# A minibinder against a Leucobacter SprT-like protein

A valine on one of the target's helices marks the spot where helices 1 and 4 of the starting minibinder converge. The target is a SprT-like domain-containing protein from Leucobacter, possibly just one domain of it, and the binder has 84 residues.

Target sequence: MTVDRQRAADIARELIAEHLGDGWSFAFDTAKRRAGACHYTKHSITVSRYFTEQATQEEFTQVVLHEIAHALAGADAGHGPEWAVTARALGYSGARTLETPFAREKAAWLGSCPGGHDHYRYRRPTRPLSCSLCSKRFDKRFLIEWTFVPHSARKTR

Starting binder: MTKLERFIRSLYHVLKIYRNSKKSSLVTEEDYKKFIQLIEELEKGEISFAEARERIKNEIFKEQFLESVEIFYPKEYEELFKKQ

Co-folded model of the target and the binder:
């Protein structure tokens, strides 16, 4: 069940006000390759409207927490230890992050094939997929097995 | 900033998050005061991570502290759980 756009904005504004105060704002943006962004100079957090249209409330909330952690940890922290400590304290788990070039390490679904190749998806595939590295064409011998992996668990496994 | 200064700042961020959120009605004002004092002692080099772990009574703050040590100081984190 995808989140209603107005409810998503209300959630984001409440979380931002709670942790960053009244000087920070929220808006949707039109990014197609990233779920969210922290605009340090403008004191603004944005989330892709395209991501939001496909996200559950929990998935949307996780993106907002991810960006709030950037705001708290500062621009120079990137995804380093300051960001990580802050994100964990906020309740960021990394689960169900939408796949983008920047967010692939945060994908919630790890796929494994019999050939030992790894595959990433942020949403569970709705139909069987076979590993294209093992065979160019669909082949039941190389079906990908999808496992839900919270972001915090992927780095330790 | 030094690694220690960054670690200490991150612990103050944890405090701010818990003060601002409804996550932890189980954290008392005394727990906050004790954790702040502990952070100050860590910043000054007056206590070790092992001593800090022992002094944190609130389980929520203990867990957050240990996760923070694991992230910033993974080698020292592993040593906290070694026994003689």
């Amino acid at each position: 069940m995808t989140v209603d756009r107005q409810r998503a904005a209300d959630i984001a504004r409440e979380l931002i006000a709670e942790h960053l105060g009244d000087g920070w704002s929220f808006a949707f943006d039109t990014a197609k390759r990233r779920a969210g962004a922290c605009h340090y100079t403008k004191h603004s957090i944005t989330v892709s409207r395209y991501f939001t249209e496909q996200a559950t409330q929990e998935e949307f909330t996780q993106v907002v927490l991810h960006e709030i952690a950037h705001a708290l940890a500062g621009a120079d922290a990137g995804h380093g230890p300051e960001w990580a400590v802050t994100a964990r304290a906020l309740g960021y788990s990394g689960a169900r992050t939408l796949e983008t070039p920047f967010a692939r390490e945060k994908a919630a679904w790890l796929g494994s094939c019999p050939g030992g190749h790894d595959h990433y998806r942020y949403r569970r595939p709705t139909r069987p997929l076979s590993c294209s590295l093992c065979s160019k064409r669909f082949d039941k011998r190389f079906l990908i097995e999808w496992t839900f992996v919270p972001h915090s668990a992927r780095k330790t496994r | 900033m030094t690694k220690l200064e960054r670690f200490i700042r991150s612990l103050y961020h944890v405090l701010k998050i818990y003060r601002n959120s409804k996550k932890s009605s189980l954290v008392t004002e005394e727990d906050y005061k004790k954790f702040i004092q502990l952070i100050e002692e860590l910043e000054k080099g007056e206590i070790s991570f092992a001593e800090a772990r022992e002094r944190i009574k609130n389980e929520i703050f203990k867990e957050q502290f240990l996760e923070s040590v694991e992230i910033f100081y993974p080698k020292e984190y592993e040593e906290l759980f070694k026994k003689q």

That valine is V85, flanked on the target by P81, E82, A84, T86, R88, A89 and L90, with L72 on another helix. All structures and outcomes here are computed, and none has been confirmed by experiment. Each variant is built on the running best and compared with it, and its edits are carried forward only if it improves the prediction.

## Around the target's V85

Per the model, S68E probably impairs recognition of the target severely. The binder's S68, on helix 4, rests against the target's V85, whereas the variant has no reliable placement. Glutamate is longer and charged, and may be hard to accommodate against a hydrophobic side chain.

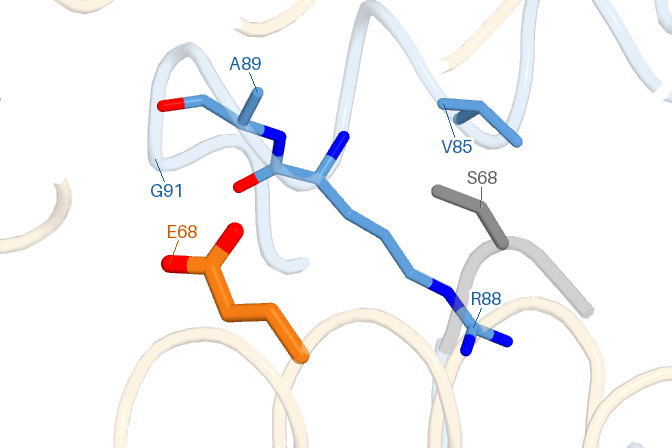
S68E laid onto the earlier pose near target V85, R88 and A89, with the old side chain gray, the new one orange and target residues blue. Throughout, dashed lines are the polar contacts of just the one model drawn; only those that persist from model to model count as bonds in the text.

With S10N+I71L, the predicted association deteriorates sharply. Originally the binder's S10, on helix 1, touches V85, and I71, on helix 4, covers the target's P81, A84 and V85. The model cannot settle on a pose afterwards. A larger polar group or a differently branched hydrophobe could each spoil the fit, and the pairing hides which matters.

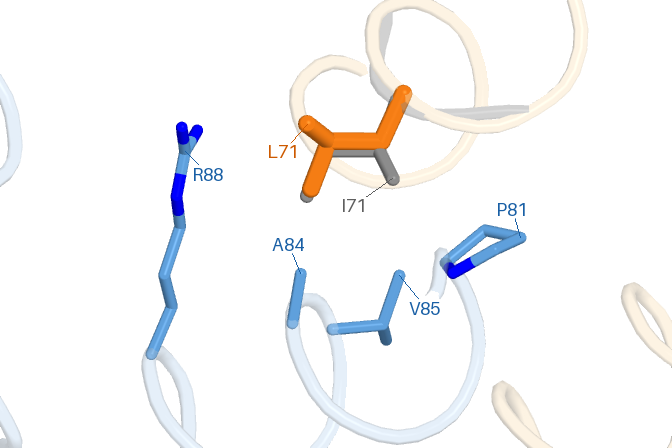
I71L laid onto the earlier pose, with target P81, A84, V85 and R88.

The F72N variant is predicted to be a far worse binder than the running best. The binder's F72, on helix 4, lays its ring against the target's P81, E82 and V85. Asparagine offers a small polar amide in place of that broad nonpolar face, which plausibly explains why the docking becomes uncertain.

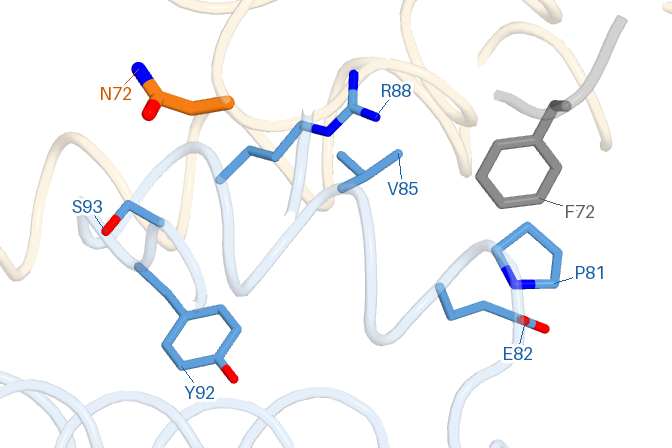
F72N laid onto the earlier pose, with target P81, E82 and V85.

The F72P variant is expected to bind much less strongly. It too yields no dependable complex. Proline can distort a helix, but the simplest inference covering both replacements is that this patch needs the ring's surface.

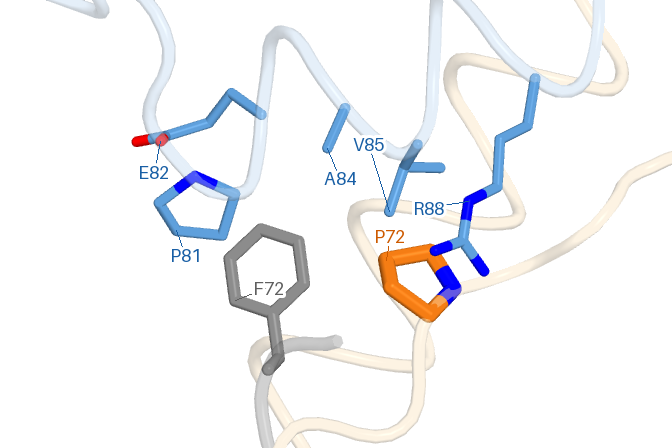
F72P laid onto the earlier pose, with target P81, E82, A84 and V85.

## The target's nonpolar patch and its charged neighbours

According to the model, I17S probably damages recognition badly. The binder's I17, on helix 1, nestles among the target's L72, T86, A89 and L90, and with serine the arrangement becomes unclear. A short hydroxyl side chain would likely leave this mostly hydrophobic patch unfilled.

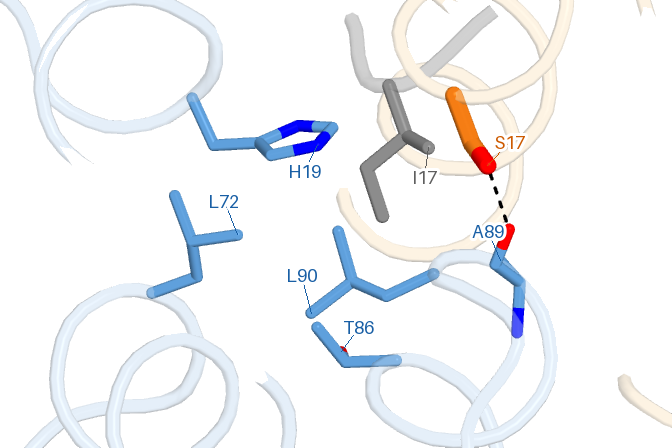
I17S beside target L72, T86, A89 and L90.

With R6K, the modelled association seems to improve. The binder's R6, on helix 1, lies against the target's E82 and forms a salt bridge with it. Lysine keeps the positive charge and the packing but loses the bridge, so these contacts do not explain the gain. R6K is carried forward.

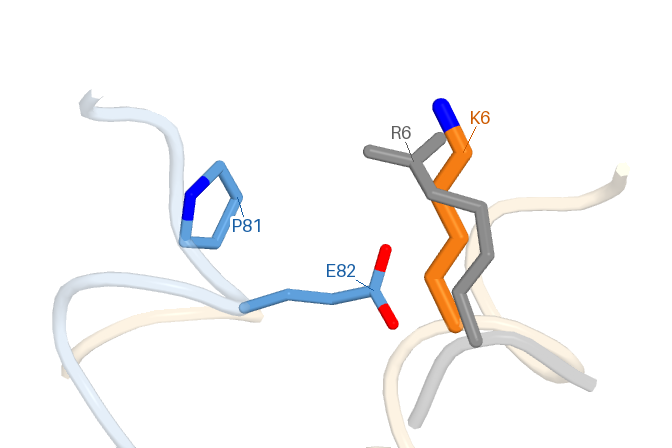
R6K beside target P81 and E82.

The E67D+F81L variant is predicted to be about as good a binder as the running best. On helix 4, the binder's E67 only grazes the target's R88, while the shorter D67 leans on it and forms a salt bridge, as does the binder's E70. Position 81, on helix 5, has no lasting target contact with either side chain. The added charge pairs bring no net benefit, perhaps because water competes for them, and neither edit is kept.

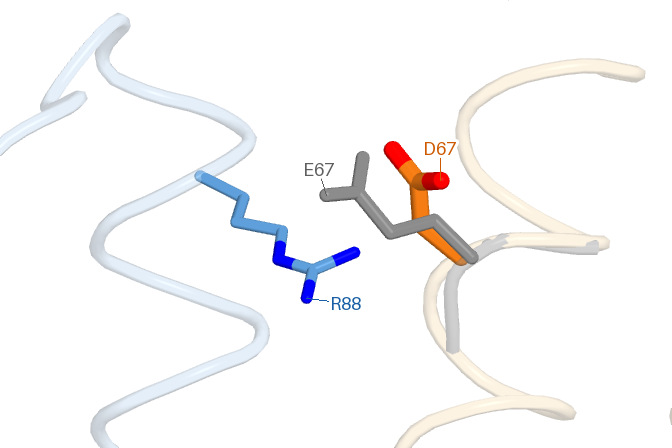
E67D beside target R88.

The R9K+E67D variant is computed to bind much less strongly. D67 again pairs with the target's R88. On helix 1, however, the binder's R9 gives up its salt bridge to E82, and K9 merely brushes the target's A73 and E82. Since E67D was tolerated in the previous pairing, suspicion falls on R9K, which leaves E82 bridged by neither position 6 nor 9, but that edit is not tested alone.

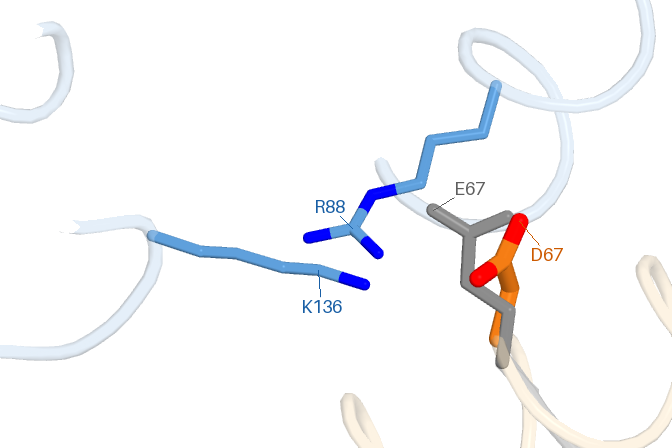
E67D beside target R88 and K136.

## Helix 1 and the loop that follows

Per the model, K6Y+K23L probably impairs recognition greatly. In the running best, the binder's K6 sits against the target's E82, and K23, in the loop, skims A89. The variant finds no trustworthy position on the target. Both edits remove a positive charge, and their effects cannot be separated here.

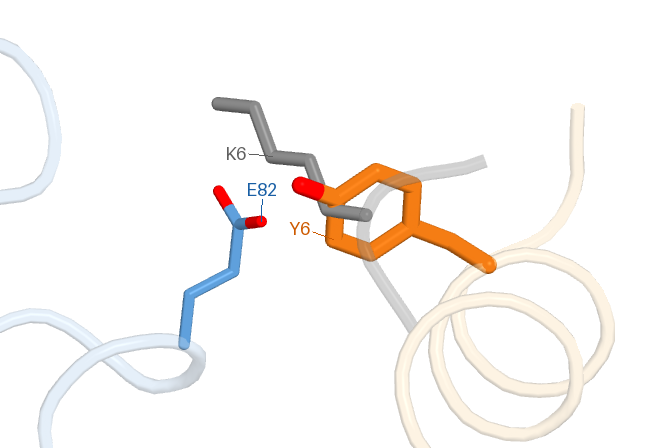
K6Y laid onto the earlier pose, with target E82.

With H13I, the predicted association deteriorates steeply. The binder's H13, on helix 1, has only glancing contact with the target's L72, A73, E82 and T86, yet isoleucine leaves the pose unresolved. Its side chain branches close to the backbone and cannot form hydrogen bonds, which may suit this partly polar spot poorly.

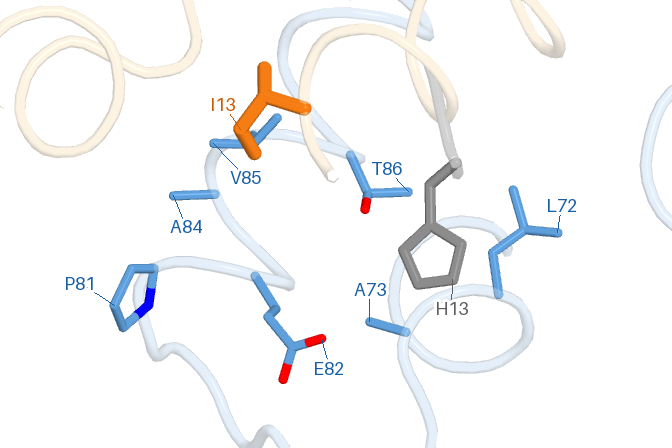
H13I laid onto the earlier pose, with target L72, A73, E82 and T86.

The S10H variant is modelled as a far worse binder than the running best. Serine fits against the target's V85, but with histidine no clear binding mode emerges. Together with the earlier variant containing S10N, this suggests there is little room at the binder's position 10.

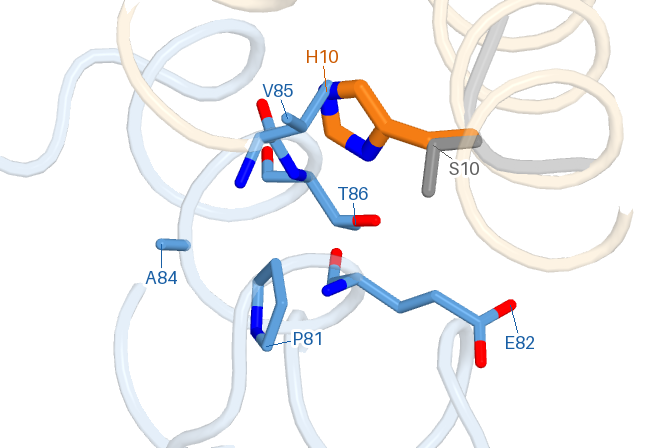
S10H laid onto the earlier pose, with target E82, V85 and T86.

The K6R+H13R variant is expected to bind more strongly. R6 restores the salt bridge to the target's E82. Where histidine made only light contact, R13 presses against the target's L72 and T86 and forms hydrogen bonds to the L72 backbone and to T86. Elsewhere, the binder's Y18 settles onto A89, and R9 loses its bridge to E82. H13R is the likelier source of the gain, since lysine was earlier preferred at position 6. Both edits are carried forward.

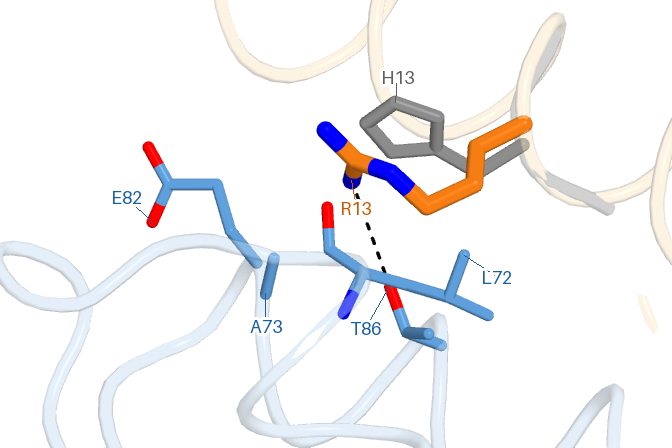
H13R with the old binder laid onto the new pose, beside target L72, A73, E82 and T86.

## The binder's periphery and the face toward L72 and A89

In the model, R53Q+E78I probably harms recognition severely. Neither the binder's R53, on helix 3, nor E78, on helix 5, holds a steady contact with the target, yet the variant cannot be placed with confidence. The contacts offer no explanation, though an effect on the binder's own fold is possible.

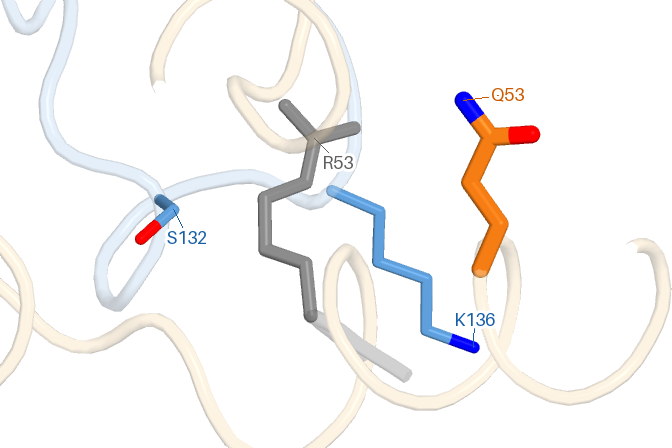
R53Q laid onto the earlier pose, with target S132 and K136.

With R13K, the computed association seems to deteriorate. Lysine retains the hydrogen bond to the target's L72 backbone, but the packing against L72 and T86 and the hydrogen bond to T86 disappear, and the binder shifts. Positive charge alone appears insufficient, whereas arginine's flat guanidinium group can donate hydrogen bonds in several directions.

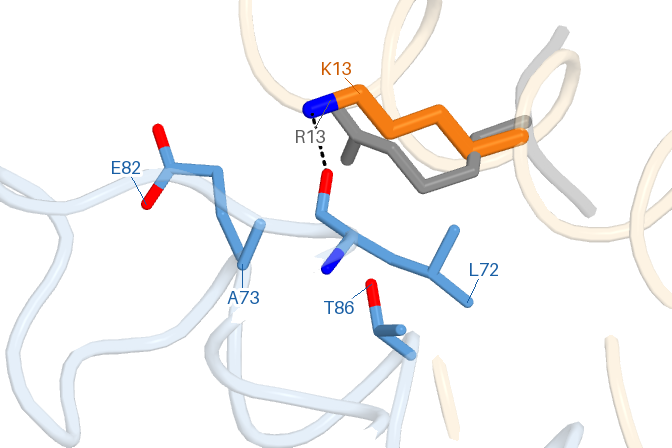
R13K beside target L72, A73, E82 and T86.

The K23L variant is predicted to be a much poorer binder than the running best. The binder's K23 now just grazes the target's L90 and G91, and leucine leaves the complex ill defined. Such light contact does not account for so large a loss, so lysine may help through its charge or the loop's shape. This edit could also have sufficed for the loss with K6Y+K23L.

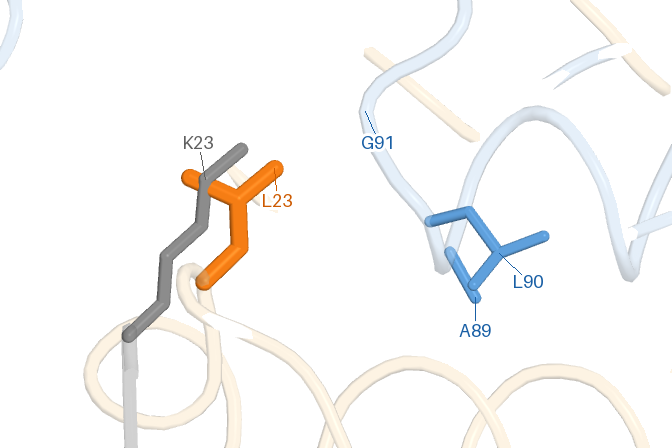
K23L laid onto the earlier pose, with target A89, L90 and G91.

The Q64N variant is expected to bind far less strongly. The binder's Q64, on helix 4, rests on the target's A89, while the variant gives no credible pose. Asparagine keeps the amide but is one methylene shorter, so reach may be what counts.

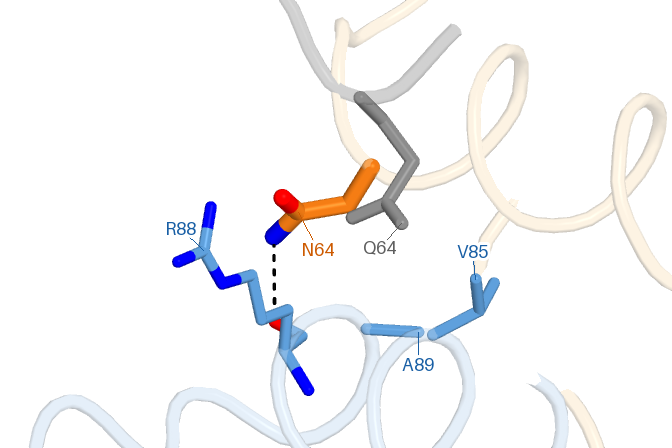
Q64N beside target V85, R88 and A89.

Per the model, R13T+E63N probably impairs recognition drastically. The binder's R13 had engaged the target's L72 and T86, whereas E63, on helix 4, had no persistent contact. The variant's placement is uncertain. Threonine is likely too short to replace arginine, in keeping with the other results at position 13, though E63N may contribute.

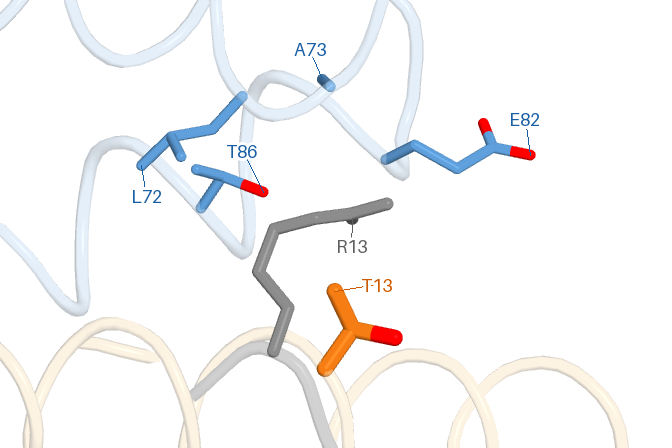
R13T laid onto the earlier pose, with target L72, A73, E82 and T86.

With F81M, the predicted association seems to hold. Neither phenylalanine nor methionine at this helix 5 position stays in touch with the target. As with the earlier leucine, another hydrophobic residue appears acceptable, but the edit is not kept.

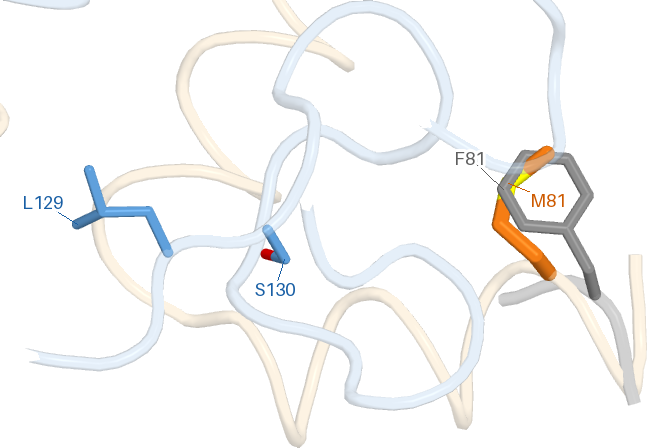
F81M with target L129 and S130.

## What the target asks of a binder

The best design overall is the K6R+H13R variant: MTKLERFIRSLYRVLKIYRNSKKSSLVTEEDYKKFIQLIEELEKGEISFAEARERIKNEIFKEQFLESVEIFYPKEYEELFKKQ

Its interface is confidently modelled, and it is predicted to bind far better than the start. Because position 6 has returned to arginine, H13R is the only net edit, which isolates its benefit.

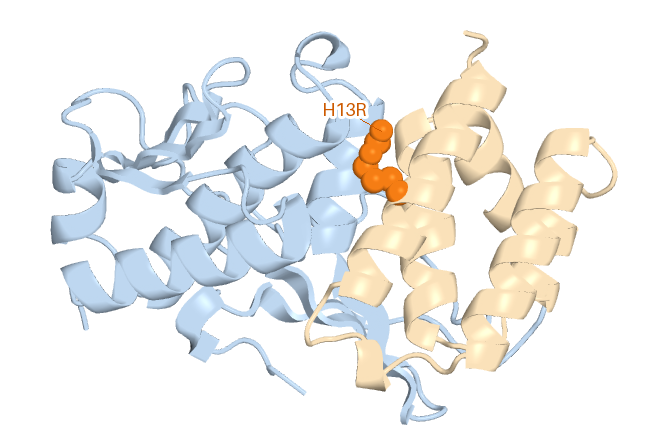
The whole final complex, with the target pale blue, the binder pale orange and the side chain that differs from the start as orange spheres.

The predictions favor a binder that covers the target's nonpolar surface closely. That means a substantial hydrophobe at binder position 17 for the L72, A89 and L90 patch, an aromatic ring at 72 over P81 and V85, and small side chains at 10 and 68 against V85. Glutamine at 64 is preferred for reaching A89. The binder's V14, Y18 and I71 complete this surface, though none is tested alone.

At the polar margins, the predictions favor arginine at binder position 13, where it can both pack and form hydrogen bonds at the target's L72 and T86. They also support keeping lysine at 23 and a basic residue at 6, near E82. The final model pairs the binder's K22 with the target's E14 and the binder's E67 with R88, but extra salt bridges do not reliably improve predicted binding. The edits to avoid are those that add bulk at 10 or 68, shrink 13, 17, 64 or 72, or assume that a charged residue with little target contact is free to change.